Designing a small helical binder for a glycerol-3-phosphate responsive antiterminator

A phenylalanine on one of the target's strands offers its aromatic ring to the binder, amid a mix of nonpolar and positively charged side chains. The target is the glycerol-3-phosphate responsive antiterminator from Eubacteriales, possibly just one domain of it, and the binder is a 65-residue miniprotein that meets it with two helices.

Target sequence: MDSILYSLKKNPVIAAVRNDRQLYKAVHSEATVIFLLKTSLFEMEKSILFAKKMGKVCAVHFDFIDGLGSNNSAVDYLFLKHGADGIISTRSQPIRYAVSKGYCGIQRFFLIDSLSVDTAISVIESTKPTIVEIMPGIMHQVTGDFCNKVRTPVIAGGMINTVTDADTALKNGAYGISTSNEHLWTFKV

Starting binder: MKKIKRILKQRLLEYVSAALQKADDLWEAIEENGGGDNIENVKAVLRLFNLLSFAIDIIDEIEDD

That phenylalanine is the target's F110. Every structure and every change in binding described here is a computed prediction, not a measurement. Each trial mutates the best design so far, called the reference, and is compared with it.

Trial 1. The binder's D25, in helix 1, forms a salt bridge with the target's K38. What does D25E do, keeping the charge on a longer side chain? Result: Predicted binding is essentially unchanged, and the starting design remains the reference. E25 finds no lasting contact with the target. Since the salt bridge disappears at no evident cost, it probably contributes little.

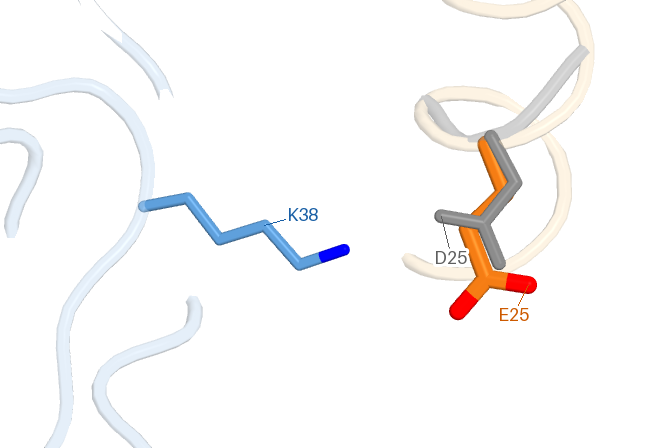
D25E beside the target's K38, with the old side chain in gray, the new one in orange and target residues in blue. Throughout, dashed lines are the polar contacts of just the one model drawn; some don't hold up in repeat predictions, and the text doesn't count them.

Trial 2. In helix 2, the binder's L46 rests against the target's F110, I112 and P136. How does the polar replacement L46Q fare? Result: The modelled interaction gets weaker, so the mutation is dropped. Q46 still lies against F110 and I112 but loses P136. New contacts from the binder's W27 to the target's F110, and from the binder's F54 to the target's T119, do not make up for it. The likely problem is an amide giving up water for a nonpolar patch that offers it few hydrogen bonds.

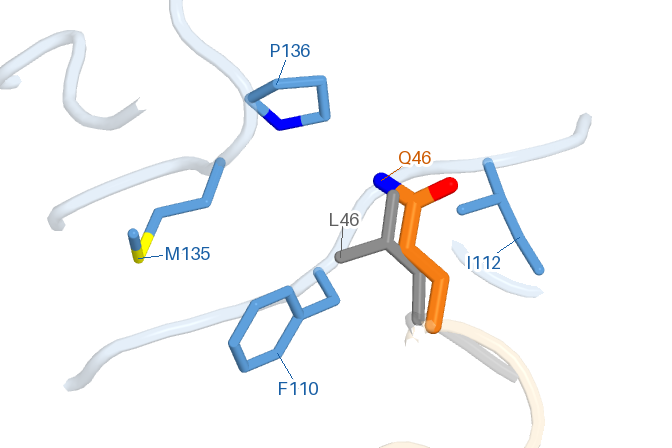
L46Q with the target's F110, I112, M135 and P136.

Trial 3. Along binder helix 1, D24 pairs with the target's R18 and touches F64, D25 pairs with the target's K38, and E31 hydrogen-bonds to the backbone of the target's M159. What follows from D24Y+D25Q+E31Y? Result: Predicted binding is reduced, and the reference stays. Y24 lies against the target's H61 and F64 and hydrogen-bonds to R108, Q25 has no stable partner, and Y31 only grazes the target's N161. The binder's W27 also loses the target's M135 and M159, and the binder's E28 loses its bridge to K38. Removing three acids from beside a basic surface may hurt, as may the disturbed tryptophan, but no single mutation can be blamed.

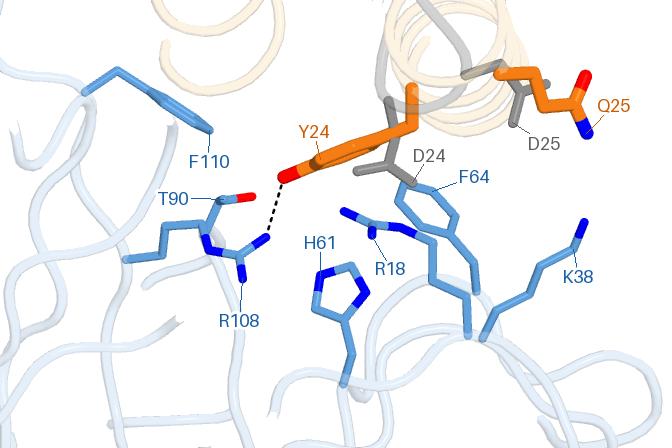
D24Y and D25Q with target residues including R18, K38, H61, F64 and R108.

Trial 4. The binder's G34, in the loop between the helices, makes no steady contact, while its D60 in helix 2 forms a salt bridge with the target's R91 and touches Q93. What is the effect of G34N+D60G? Result: The pair weakens the modelled interaction and is not kept. N34 gains a hydrogen bond to the target's N161, but G60 touches nothing. Losing the aspartate's contacts and placing a flexible glycine in a helix could both cost something, although the two mutations are not tested separately.

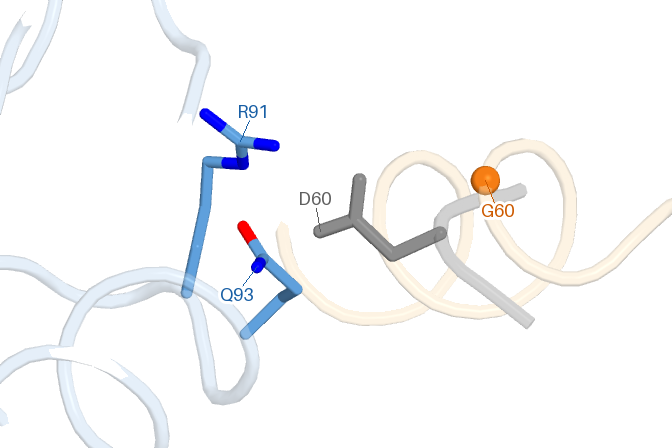
D60G with the target's R91 and Q93.

Trial 5. The binder's I56, in helix 2, leans on the target's R91. What happens with I56V, which removes one carbon? Result: There is no appreciable change in predicted binding, and I56 is retained. V56 leans on R91 too, suggesting that the smaller branched side chain is enough for this contact.

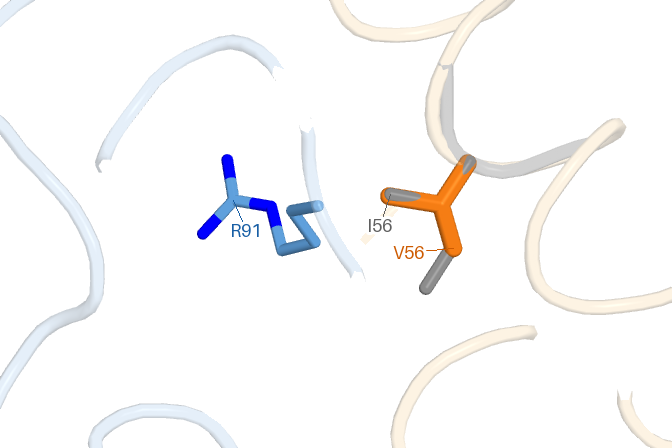
I56V next to the target's R91.

Trial 6. In binder helix 1, L20 touches the target's F64, and W27 spreads over the target's M135, G158 and M159. In helix 2, N50 hydrogen-bonds to the backbone of the target's F110. How does L20I+W27L+N50I compare? Result: Predicted binding is reduced, and all three are discarded. I20 keeps the contact with F64, but L27 only brushes M135 and M159. I50 rests on the target's F110 and I112 without the hydrogen bond, and the binder's E31 trades its hydrogen bond to M159 for simple packing. Leucine probably cannot cover the surface that the broad indole ring does, though the lost hydrogen bonds could matter as much.

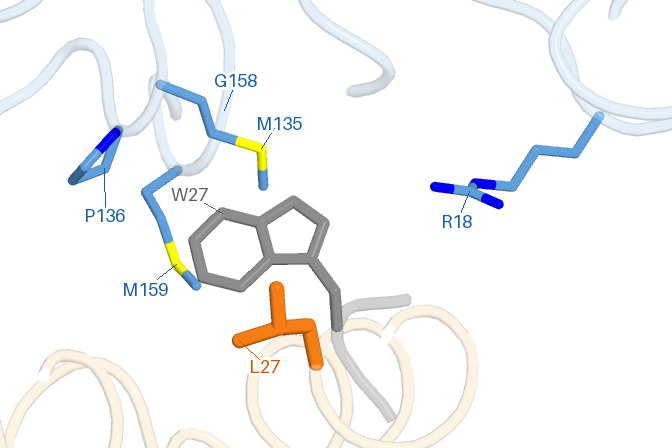
W27L with the target's R18, M135, P136, G158 and M159.

Trial 7. The binder's loop residue G34 has no regular partner on the target. What does adding a methyl group, G34A, do? Result: The modelled interaction gets stronger, and this design becomes the reference. A34 makes only a glancing contact with the target's N161, which hardly explains the gain. Alanine may instead limit the flexibility of a glycine-rich loop.

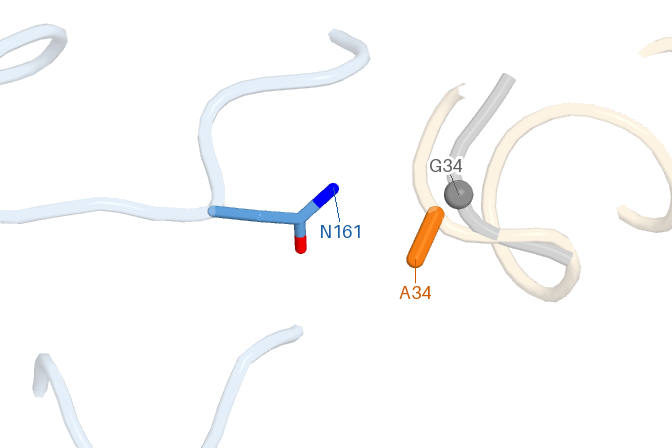
G34A near the target's N161.

Trial 8. The binder's F49, in helix 2, sits against the target's F110. What comes of giving its ring a hydroxyl group with F49Y? Result: Predicted binding is improved, and Y49 joins A34 in the reference. The ring still sits against F110, and the binder's S53 gains a hydrogen bond to the target's T90. Meanwhile the binder's E31 loses its hydrogen bond to the target's M159, and the binder's E61 loses a salt bridge with the target's R96. Tyrosine may suit a spot where nonpolar surface meets polar groups, but the hydroxyl shows no bond of its own, so the cause is uncertain.

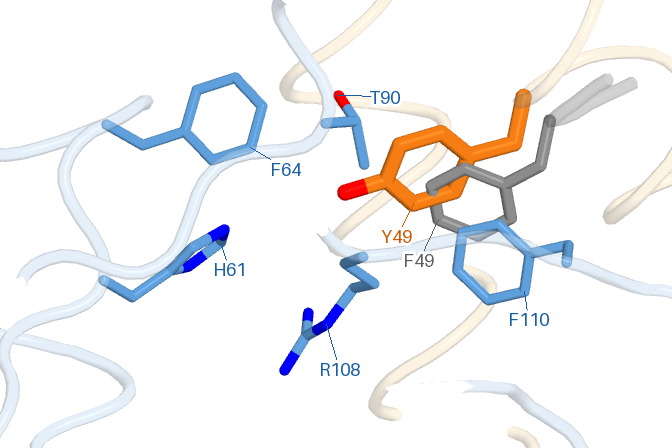
F49Y with the target's H61, F64, T90, R108 and F110.

Trial 9. In the current reference, the binder's E31 in helix 1 forms a salt bridge with the target's R18. How does the shorter, neutral side chain of E31N perform? Result: The modelled interaction is about as strong as before, so E31 stays. N31 gives up the salt bridge and hydrogen-bonds to the backbone of the target's M159. One polar contact seems to substitute for the other.

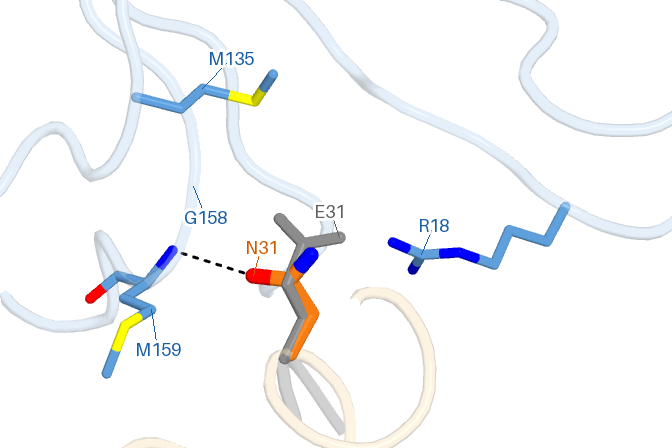
E31N with the target's R18, M135, G158 and M159.

Trial 10. In binder helix 1, Q21 touches the target's F64 and E31 pairs with the target's R18. V42, in helix 2, has no steady contact in this reference. What does Q21E+E31D+V42I bring? Result: Together they improve predicted binding, and all three are carried forward. E21 still touches F64, while D31 makes both the salt bridge to R18 and the hydrogen bond to the target's M159 backbone. I42 reaches M159, and the binder's E32 also pairs with R18. Aspartate appears to combine asparagine's length with glutamate's charge, but the extra nonpolar contact or the added acid at 21 could equally account for the gain.

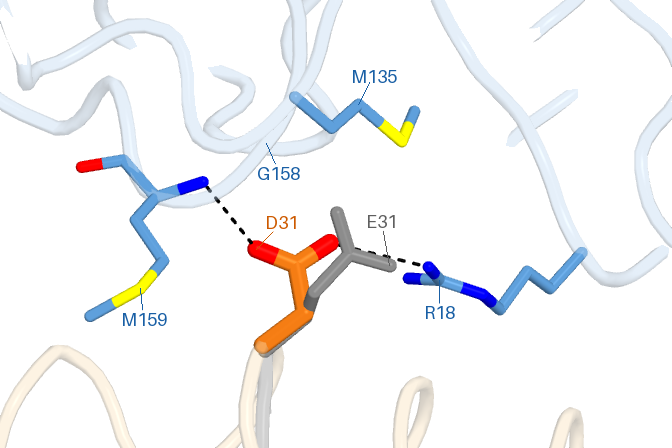
E31D with the target's R18, M135, G158 and M159.

Trial 11. The binder's A19, in helix 1, does not engage the target, and its S53, in helix 2, hydrogen-bonds to the target's T90. What is the outcome of A19K+S53T? Result: The modelled interaction gets stronger, making this the new reference. K19 makes no target contact either, and T53 packs against T90 in place of the hydrogen bond. The binder's E28 loses its packing against the target's R18 and its bridge to K38. Threonine's methyl group may give a snugger fit, though an indirect effect of the lysine cannot be excluded.

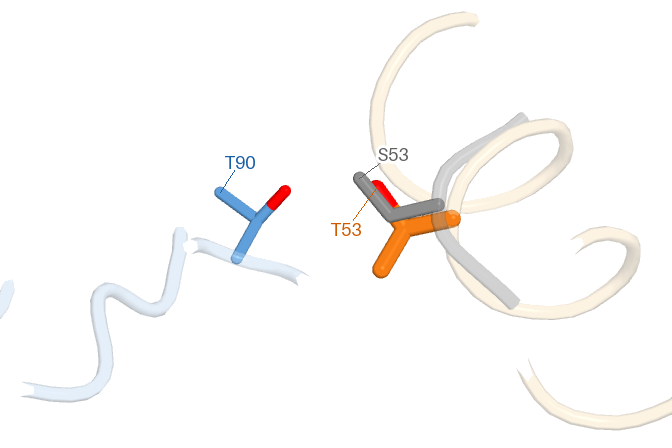
S53T beside the target's T90.

Trial 12. The binder's L46 in helix 2 still covers the target's F110, I112 and P136. What difference does its isomer make in L46I? Result: Predicted binding holds roughly level, and leucine is kept. I46 touches the same residues. Elsewhere, the binder's W27 loses the target's G158, and the binder's E21 comes close to the like-charged D66 of the target. Set beside L46Q, this suggests that nonpolar character matters more here than the exact branching.

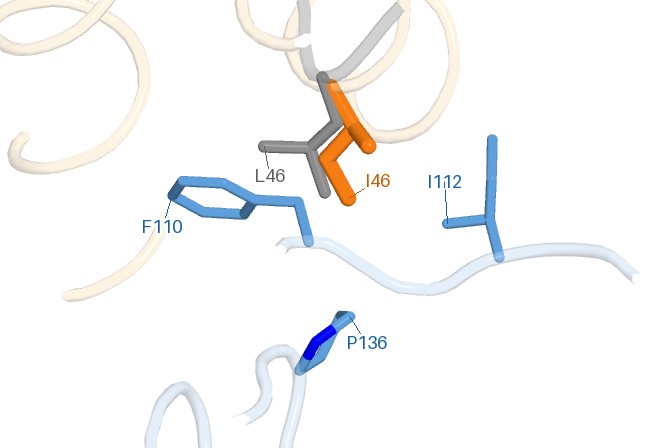
L46I with the target's F110, I112 and P136.

Trial 13. The binder's loop residue A34 skims the target's N161. In helix 2, T53 rests on the target's T90, and D57 packs against the target's S92, hydrogen-bonding to both its side chain and its backbone. What happens with A34Y+T53H+D57Q? Result: Predicted binding is sharply reduced, and the reference is unchanged. Y34 lies against the target's I138 and M159, and H53 adds hydrogen bonds to T90, but Q57 makes only faint contact with the target's S92 and V123. The binder's E28 gains a bridge to the target's R108, while its E32 loses R18 and its D60 loses Q93. A short carboxylate is well suited to gripping a serine and its backbone together, so losing D57 is a plausible cause. The two bulky new rings may also be responsible.

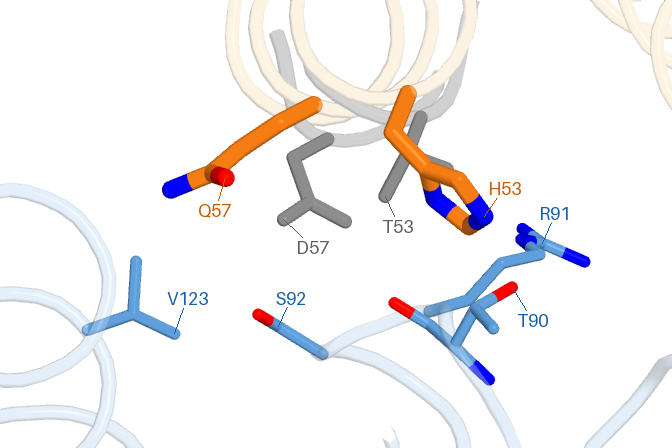
T53H and D57Q with the target's T90, R91, S92 and V123.

Trial 14. In binder helix 2, K43 barely reaches the target's I112, N50 hydrogen-bonds to the backbone of the target's F110, and E61 has no steady contact. How does K43Q+N50F+E61G turn out? Result: The modelled interaction gets weaker, and none of the three is adopted. Q43 and G61 make no lasting contact. F50 lies against the target's S116 and T119, and the binder's F54 also reaches T119. As in trial 6, a nonpolar residue at 50 forfeits the backbone hydrogen bond, which hints that the bond matters. Both trials include other mutations, however, and here the glycine may loosen the helix.

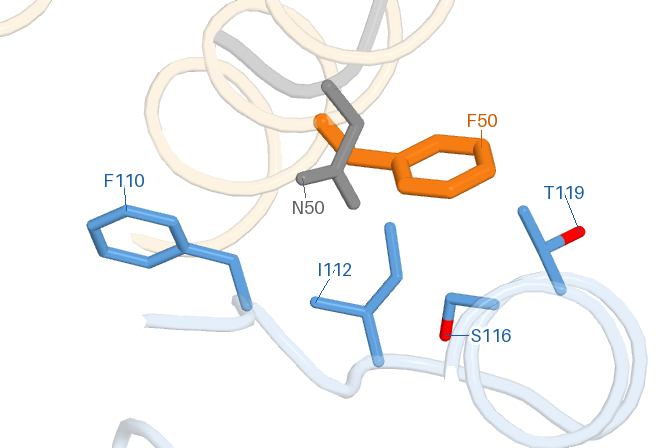
N50F with the target's F110, I112, S116 and T119.

Trial 15. The binder's G36, in the loop, makes no steady contact with the target. What does G36K do? Result: Predicted binding is much the same, so G36 remains. K36 does not engage the target either, and a salt bridge that appears between the binder's E61 and the target's R96 brings no evident benefit. The position seems far enough from the target to tolerate a long, charged side chain.

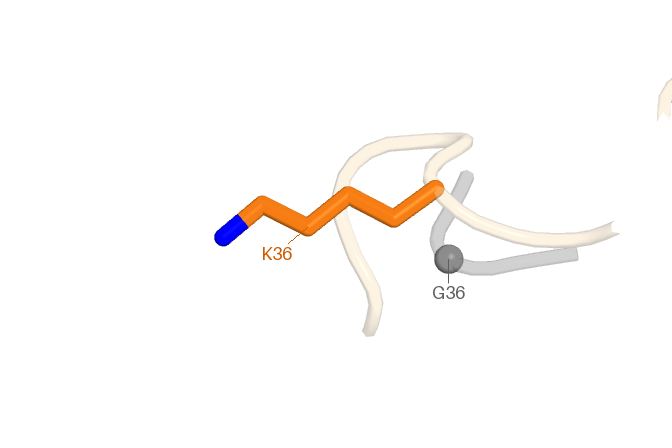
G36K, with no target residue close enough to be drawn.

The best design overall comes from trial 11 and carries A19K+Q21E+E31D+G34A+V42I+F49Y+S53T. Its predicted binding is greatly improved over the starting design, and its interface is modelled with confidence.

Final binder: MKKIKRILKQRLLEYVSAKLEKADDLWEAIDENAGGDNIENIKAVLRLYNLLTFAIDIIDEIEDD

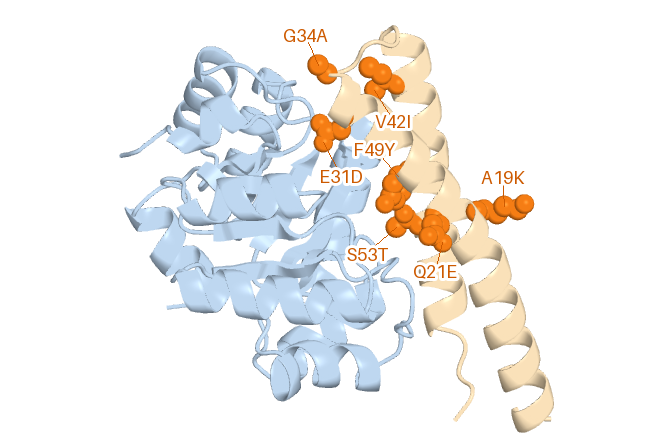
The whole final complex, with the target in pale blue, the binder in pale orange and the side chains that differ from the start as orange spheres.

The predictions favor a nonpolar center, with the binder's W27, I42, L46 and Y49 covering the target's F110, I112, M135, P136 and M159. Leucine or isoleucine serves at 46, and tyrosine is preferred to phenylalanine at 49. Alanine is preferred to glycine at loop position 34. Around the center, the binder's L20, E21 and D24 rest on the target's F64, and either isoleucine or valine at 56 can lean on the target's R91.

At the edges, the favored design places the binder's E28, D31 and E32 by the target's R18, N50 at the F110 backbone, T53 on T90, D57 on S92 and D60 by R91. The evidence for these positions, and for W27 and I42, comes mostly from combined mutations or modelled contacts and is less certain. The salt bridge from the binder's D25 appears dispensable.

The predictions argue against a polar amide at binder position 46. More tentatively, they disfavor shrinking W27, stripping acids from helix 1, putting glycine in helix 2, and exchanging the short hydrogen-bonding side chains at 50 and 57 for nonpolar or longer ones.